User: The target is an SCP domain-containing protein from Sphingomonadaceae: MPATARTFSAAPSPARFLAAHNAVRAQAGVRPLAWDPALAHSASLWARQLAYTNRFEHSHRRARRGVGENLWMGSRGVYPPEQMVGQWASERRWFRPGVFPAVGKRGWAAVSHYTQMVWPTTTRIGCALISNARSDFLVCHYSPAGNIDGRWVG

The starting design is an 87-residue minibinder: MKLKKFNIAEMSDEEIDEFIKELKKSLSEEEIEAFRKKMKREYGDDLSEEQLLYAMLADEFFKELFLNKFPGIVFAFMPSSGRRKEE

Co-folded model of the target and the binder:
């Protein structure tokens, strides 16, 4: 028996999240990330939890040892992937190269999505986008994790 | 005040600063200190009041308060990515 109905809405492919990150990394002068299906799977588990509960919080660090996490939540169907990732990347306007967490006048938290996106020792990424009735939830997981105190990010 | 859209990436620095001033007016000193303790407990960091208010924009509590105040608004939020002392 061939597979049943294969498709769904026009959900964005992994390539769009990866390409958006790697455009930002190229501008920052760091090597591109590679897509990791295991990270995308772990991201999907958390994104489903967020969409089901309508909560907006990070997964516990013990559930993602050595894995960084960026989250995005917004009005369903309003933002394409490039704008979701672009919102994280827009923190660059407040970022100053330096030894983390001393990386901007507004504090590390205001730029922490950008610094994870361009973290020089991070090599792999996986993302998932899940919706509920009102909202889209994007989760990206990064390995090795970035945003480590005492390390240079530039 | 009547907002139709909230997306920090599309706001000028002046618009963000003004939004934070209005947000601060709606918070008690106890709420501000509770958030400061949360940030210190989770990250071991003492943020300035200005830095703390910027960090509040992504907090789950303030997301809920914000959406209740502005029903029907088009929005995007992103909680801080976090930080680690060691790998």
């Amino acid at each position: 028996m061939p597979a049943t109905a294969r498709t769904f809405s026009a959900a964005p492919s992994p390539a769009r999240f990866l390409a958006a990150h790697n455009a930002v990394r190229a501008q920052a002068g760091v090597r591109p990330l590679a897509w990791d299906p295991a990270l995308a799977h772990s991201a999907s588990l958390w994104a489903r939890q967020l969409a089901y509960t309508n909560r907006f919080e990070h997964s516990h660090r013990r559930a993602r040892r050595g894995v960084g996490e960026n989250l995005w939540m917004g009005s369903r169907g309003v933002y394409p992937p490039e704008q979701m990732v672009g919102q994280w990347a827009s923190e660059r306007r407040w970022f100053r190269p330096g030894v983390f967490p001393a990386v901007g006048k507004r504090g590390w938290a205001a730029v922490s999505h950008y610094t994870q996106m361009v973290w020089p020792t991070t090599t792999r990424i996986g993302c998932a986008l899940i919706s509920n009735a009102r909202s889209d939830f994007l989760v990206c997981h990064y390995s090795p994790a970035g945003n480590i105190d005492g390390r240079w990010v530039g | 005040m009547k907002l139709k859209k909230f997306n920090i990436a599309e706001m000028s620095d002046e618009e963000i600063d003004e939004f934070i001033k209005e947000l601060k007016k709606s918070l008690s000193e106890e709420e501000i200190e509770a958030f400061r303790k949360k940030m210190k407990r989770e990250y071991g960091d003492d943020l300035s009041e200005e830095q703390l208010l910027y960090a509040m924009l992504a907090d789950e509590f303030f997301k809920e308060l914000f959406l209740n105040k502005f029903p029907g608004i088009v929005f995007a939020f992103m909680p801080s990515s976090g930080r680690r002392k060691e790998e």

Where does it sit?

Expert: Binder F75 and F77 pair with the target strand at M73 to S75. The following loop runs past target H58 and H113 toward D149, while the binder's helices meet target R93, W94, R106 and W108. All structures and binding outcomes here are computed, and none has been checked by experiment.

User: What do M39→F and A58→T in the helices do, together with P79→N in the loop?

Expert: Computed binding goes up, making this the running best. M39 only grazes target W108, whereas F39 rests against W108 and A109. N79 keeps proline's contacts and adds a hydrogen bond to the backbone of target F56, a residue T58 only brushes. Either gain could be responsible.

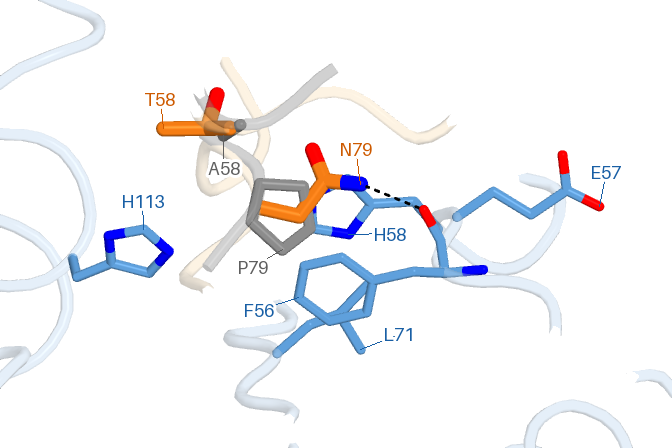
P79→N and A58→T near target F56, L71 and H113, with old side chains gray, new ones orange and target residues blue. Only one of the repeated predictions is pictured each time, with dashes for its possible hydrogen bonds; only those that persist from model to model count as bonds in the text.

User: What about I8→V in a loop, with helical D17→L and A55→G?

Expert: This design ranks far lower. Leucine cannot keep D17's salt bridge to target R106, G55 loses a light touch on target A109, and V8 remains marginal. Binder F39 also slips off target W108. The lost charge pair is a plausible cause, though it is not isolated.

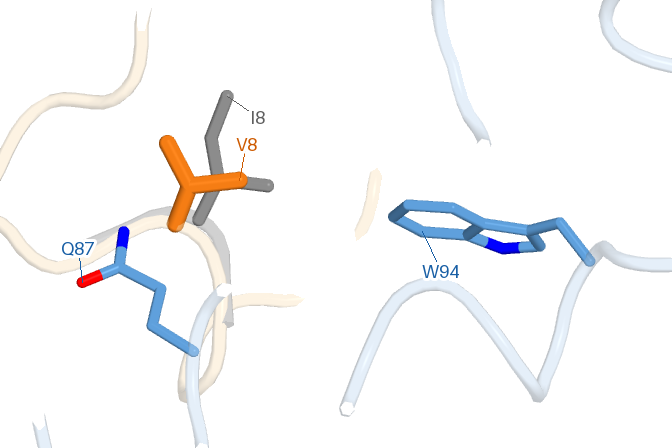
I8→V beside target Q87 and W94.

User: And D45→F alone, in the loop after the second helix?

Expert: It ranks higher and is carried forward. D45's hydrogen bond to target W108 disappears, and F45 only skims W108 and D149. However, binder L47 now settles against target W108 and A109, and binder Y43 against target H58, so the benefit may come through these neighbours.

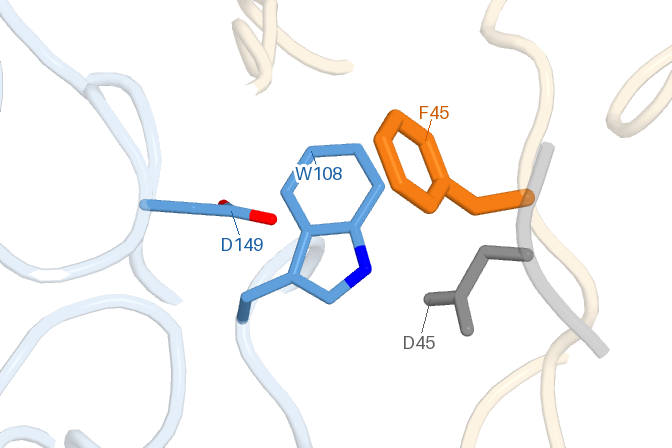
D45→F beside target W108 and D149.

User: How do V74→E, F75→Y and S80→G fare, in and around the strand?

Expert: Computed binding drops sharply. E74 gains a hydrogen bond to target Y79, and Y75 bonds to target S135 and the R134 backbone, but G80 loses serine's packing against target A109. Extra hydrogen bonds do not guarantee a better design.

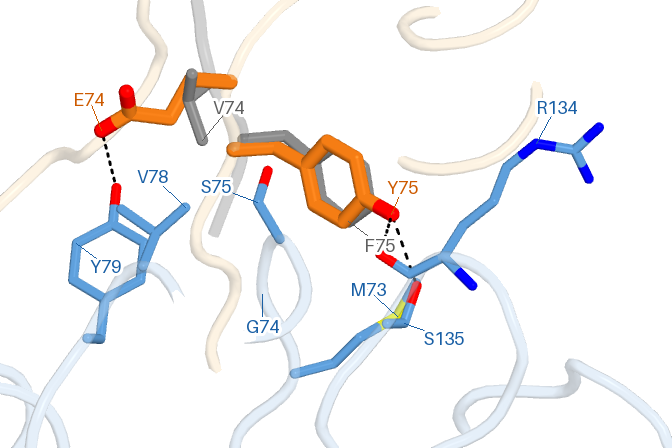
F75→Y and V74→E near target Y79, R134 and S135.

User: What does S80→G do by itself?

Expert: It also ranks far lower, so it could account for the previous drop. The backbone bond to target H58 survives, but binder residues 80 and 47 both lose contact with target A109. Glycine's flexibility may also loosen the loop.

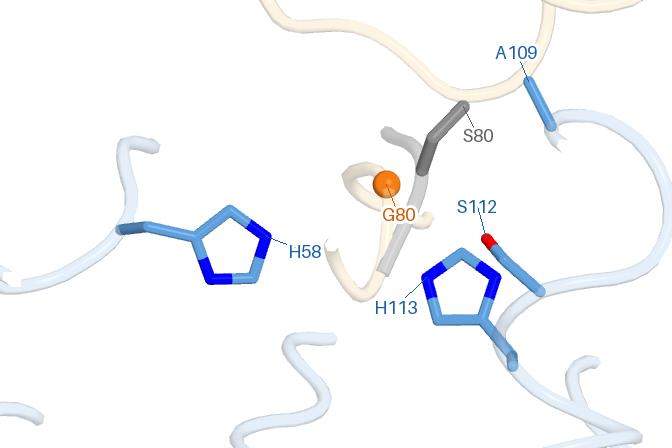
S80→G among target H58, A109, S112 and H113.

User: What happens with helical Y54→G, plus M78→F and E87→Q in the loop and tail?

Expert: Computed binding falls a long way. Removing the Y54 ring erases its packing against target W94, R106 and A110, probably a major cost. F78 keeps methionine's packing partners and adds target W72, but loses a backbone bond to H113. Q87 gives up only faint contacts.

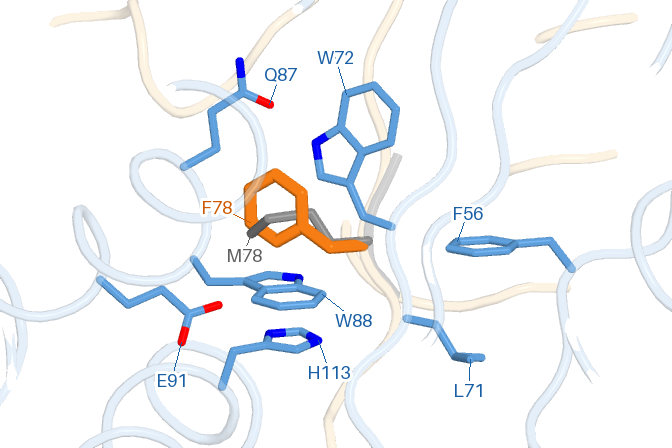
M78→F near target W72, Q87, W88 and H113.

User: How about K5→S near the N-terminus, F75→N in the strand and R83→N in the loop?

Expert: The design ranks far lower, with no reliable predicted placement. In the running best, K5 touches target Y79, F75 lies along target M73 to S75, and R83 lies against target F100, P101 and W108 while pairing with D149. Asparagine lacks both phenylalanine's ring and arginine's reach and charge, so either loss may matter.

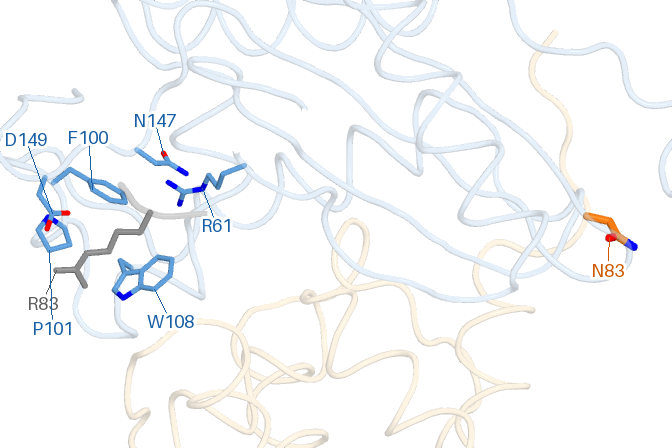
R83→N laid onto the earlier design's pose, near target F100, W108 and D149.

User: And F6→Y in a loop, the reversal F39→M, and A76→P in the strand?

Expert: Computed binding goes down steeply, and the pose becomes uncertain. F6 has no steady contact to lose, but F39 meets target W108 and A109, and A76 fits against target W72 and Y79. Proline restricts the backbone and may distort the strand, though its effect is not separated.

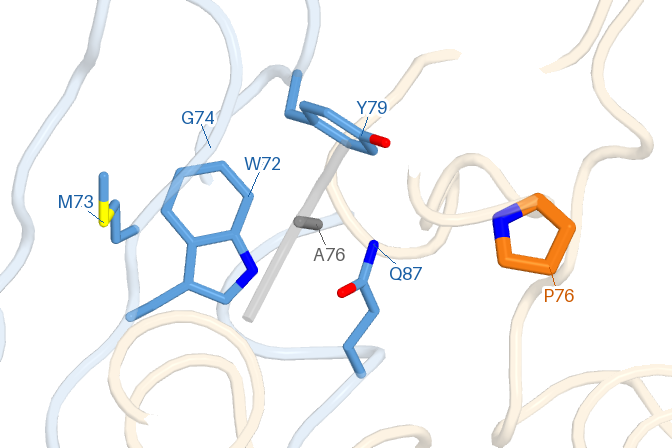
A76→P laid onto the earlier design's pose, near target W72 and Y79.

User: What comes of F77→L in the strand, with loop substitutions E60→D and E86→R?

Expert: They rank far lower and leave no trustworthy pose. E60 and F77 both lean on target F56 in the running best, and smaller side chains may cover it less well. E86 only grazes target I148 and D149.

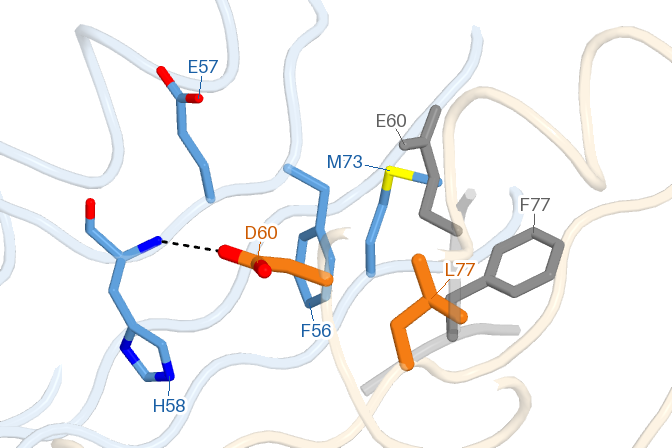
F77→L and E60→D near target F56 and M73.

User: What about helical F19→L and Y43→F, with N79→A in the loop?

Expert: There is a large fall in computed binding. F43 keeps target W108 but loses H58, and A79 cannot make asparagine's bond to the target F56 backbone, although its own backbone bonds to target H58 and H113. Binder L47 also leaves target W108 and A109. Residue 19 has no steady target contact either way.

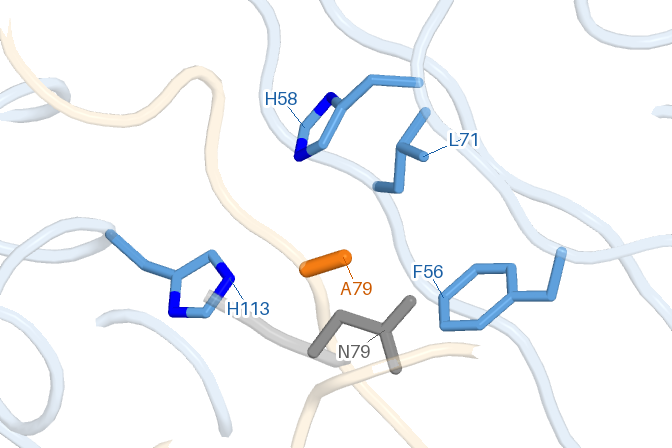
N79→A among target F56, H58, L71 and H113.

User: And Q51→M alone, in the third helix?

Expert: It ranks far lower, without a dependable pose. Q51 sits against target R106 and G107, where a polar amide may suit better than methionine, but these contacts do not explain so large an effect.

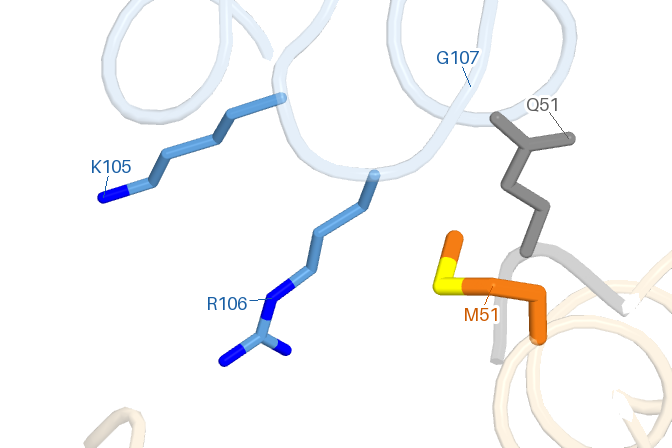
Q51→M beside target K105, R106 and G107.

User: What does A9→S do in the N-terminal loop?

Expert: Computed binding is essentially unchanged, so the running best keeps A9. Both side chains touch target Q87, and a new hydrogen bond from binder N7 to target Y79 brings no evident advantage.

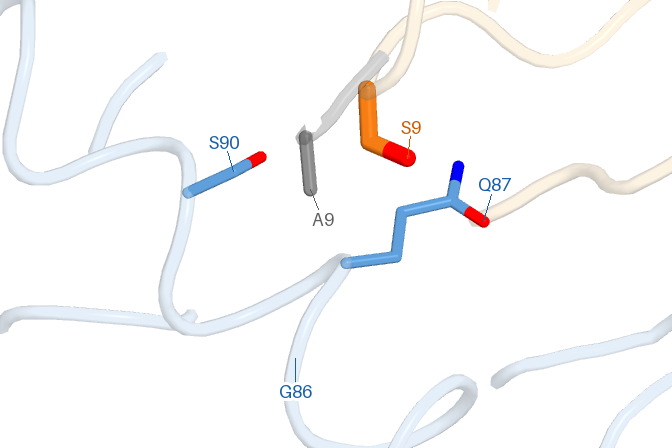
A9→S beside target G86, Q87 and S90.

User: How does F77→L fare on its own?

Expert: It ranks far below the running best. Leucine still touches target F56 and keeps the backbone pairing with target M73, so no lost contact explains this. An aromatic ring may simply fit F56 better.

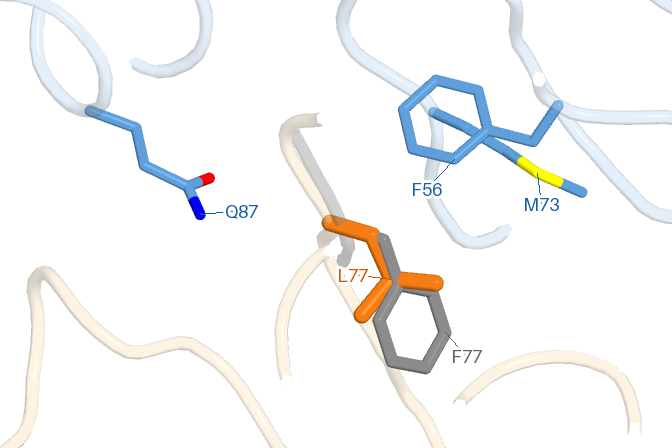
F77→L near target F56, M73 and Q87.

User: What about V74→E, M78→S and G82→T, in the loops flanking the strand?

Expert: Computed binding goes up, and all three join the running best. E74 keeps target V78 and hydrogen-bonds to Y79. S78 trades methionine's packing for a hydrogen bond to target Q87. T82 reaches target H58 and R64, as glycine cannot, and bonds to the E69 backbone. These polar groups seem to find suitable partners, but no single substitution can take the credit.

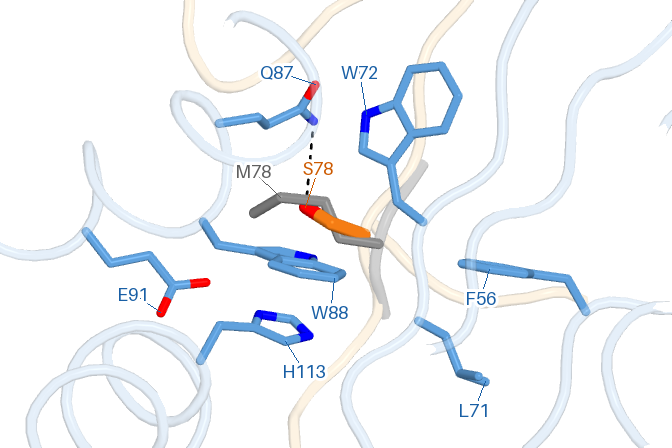
M78→S near target Q87, W88 and H113.

User: And F45→E and S78→G in the loops, with helical Y54→M?

Expert: This design ranks lower and is not kept. E45 remains peripheral, M54 retains tyrosine's partners, and G78 swaps the bond to target Q87 for a backbone bond to H113. Binder E42 and Y43 lose their hydrogen bonds to target H58, which may contribute.

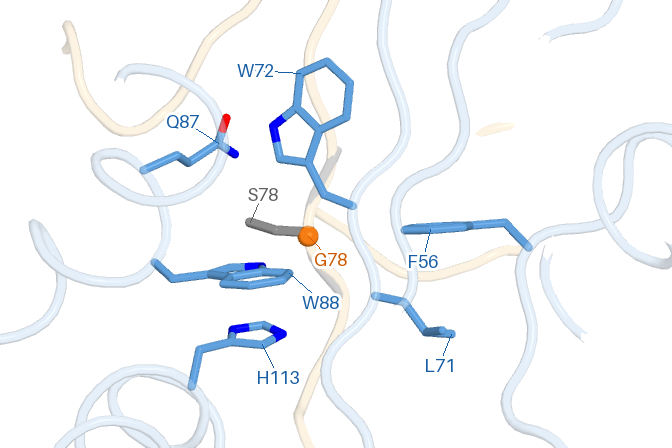
S78→G near target W72, Q87 and H113.

User: Which design ranks highest overall?

Expert: The one carrying M39→F, D45→F, A58→T, V74→E, M78→S, P79→N and G82→T, whose computed binding is far above the start: MKLKKFNIAEMSDEEIDEFIKELKKSLSEEEIEAFRKKFKREYGFDLSEEQLLYAMLTDEFFKELFLNKFPGIEFAFSNSSTRRKEE

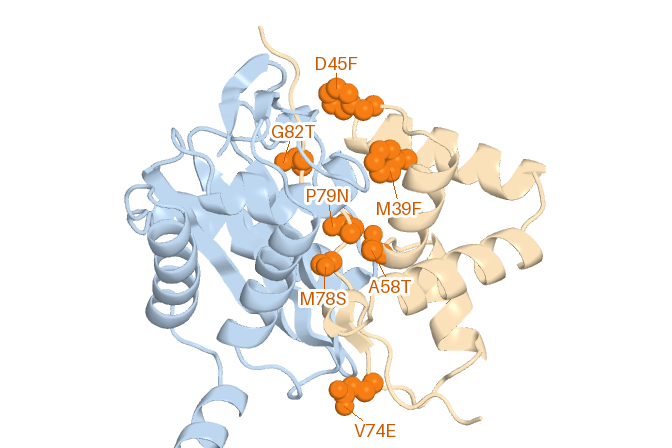
The final complex, with the target pale blue, the binder pale orange and side chains that differ from the start as orange spheres.

User: What does this target want from a binder?

Expert: The predictions favor a strand paired with target M73 to S75, a loop with small polar side chains, and hydrophobic cover for target W108 and A109. Single substitutions give the clearest preferences in the binder: aromatic F77 over leucine beside target F56, S80 over glycine at target A109, polar Q51 over methionine, and F45 over aspartate.

Grouped substitutions more tentatively support aromatic binder residues at 39, 43, 54 and 75, hydrogen-bonding ones at 74, 78, 79 and 82, and charged D17 and R83 opposite target R106 and D149. The predictions argue against proline in the strand and against trimming contacting side chains to glycine, since every design that does either ranks lower.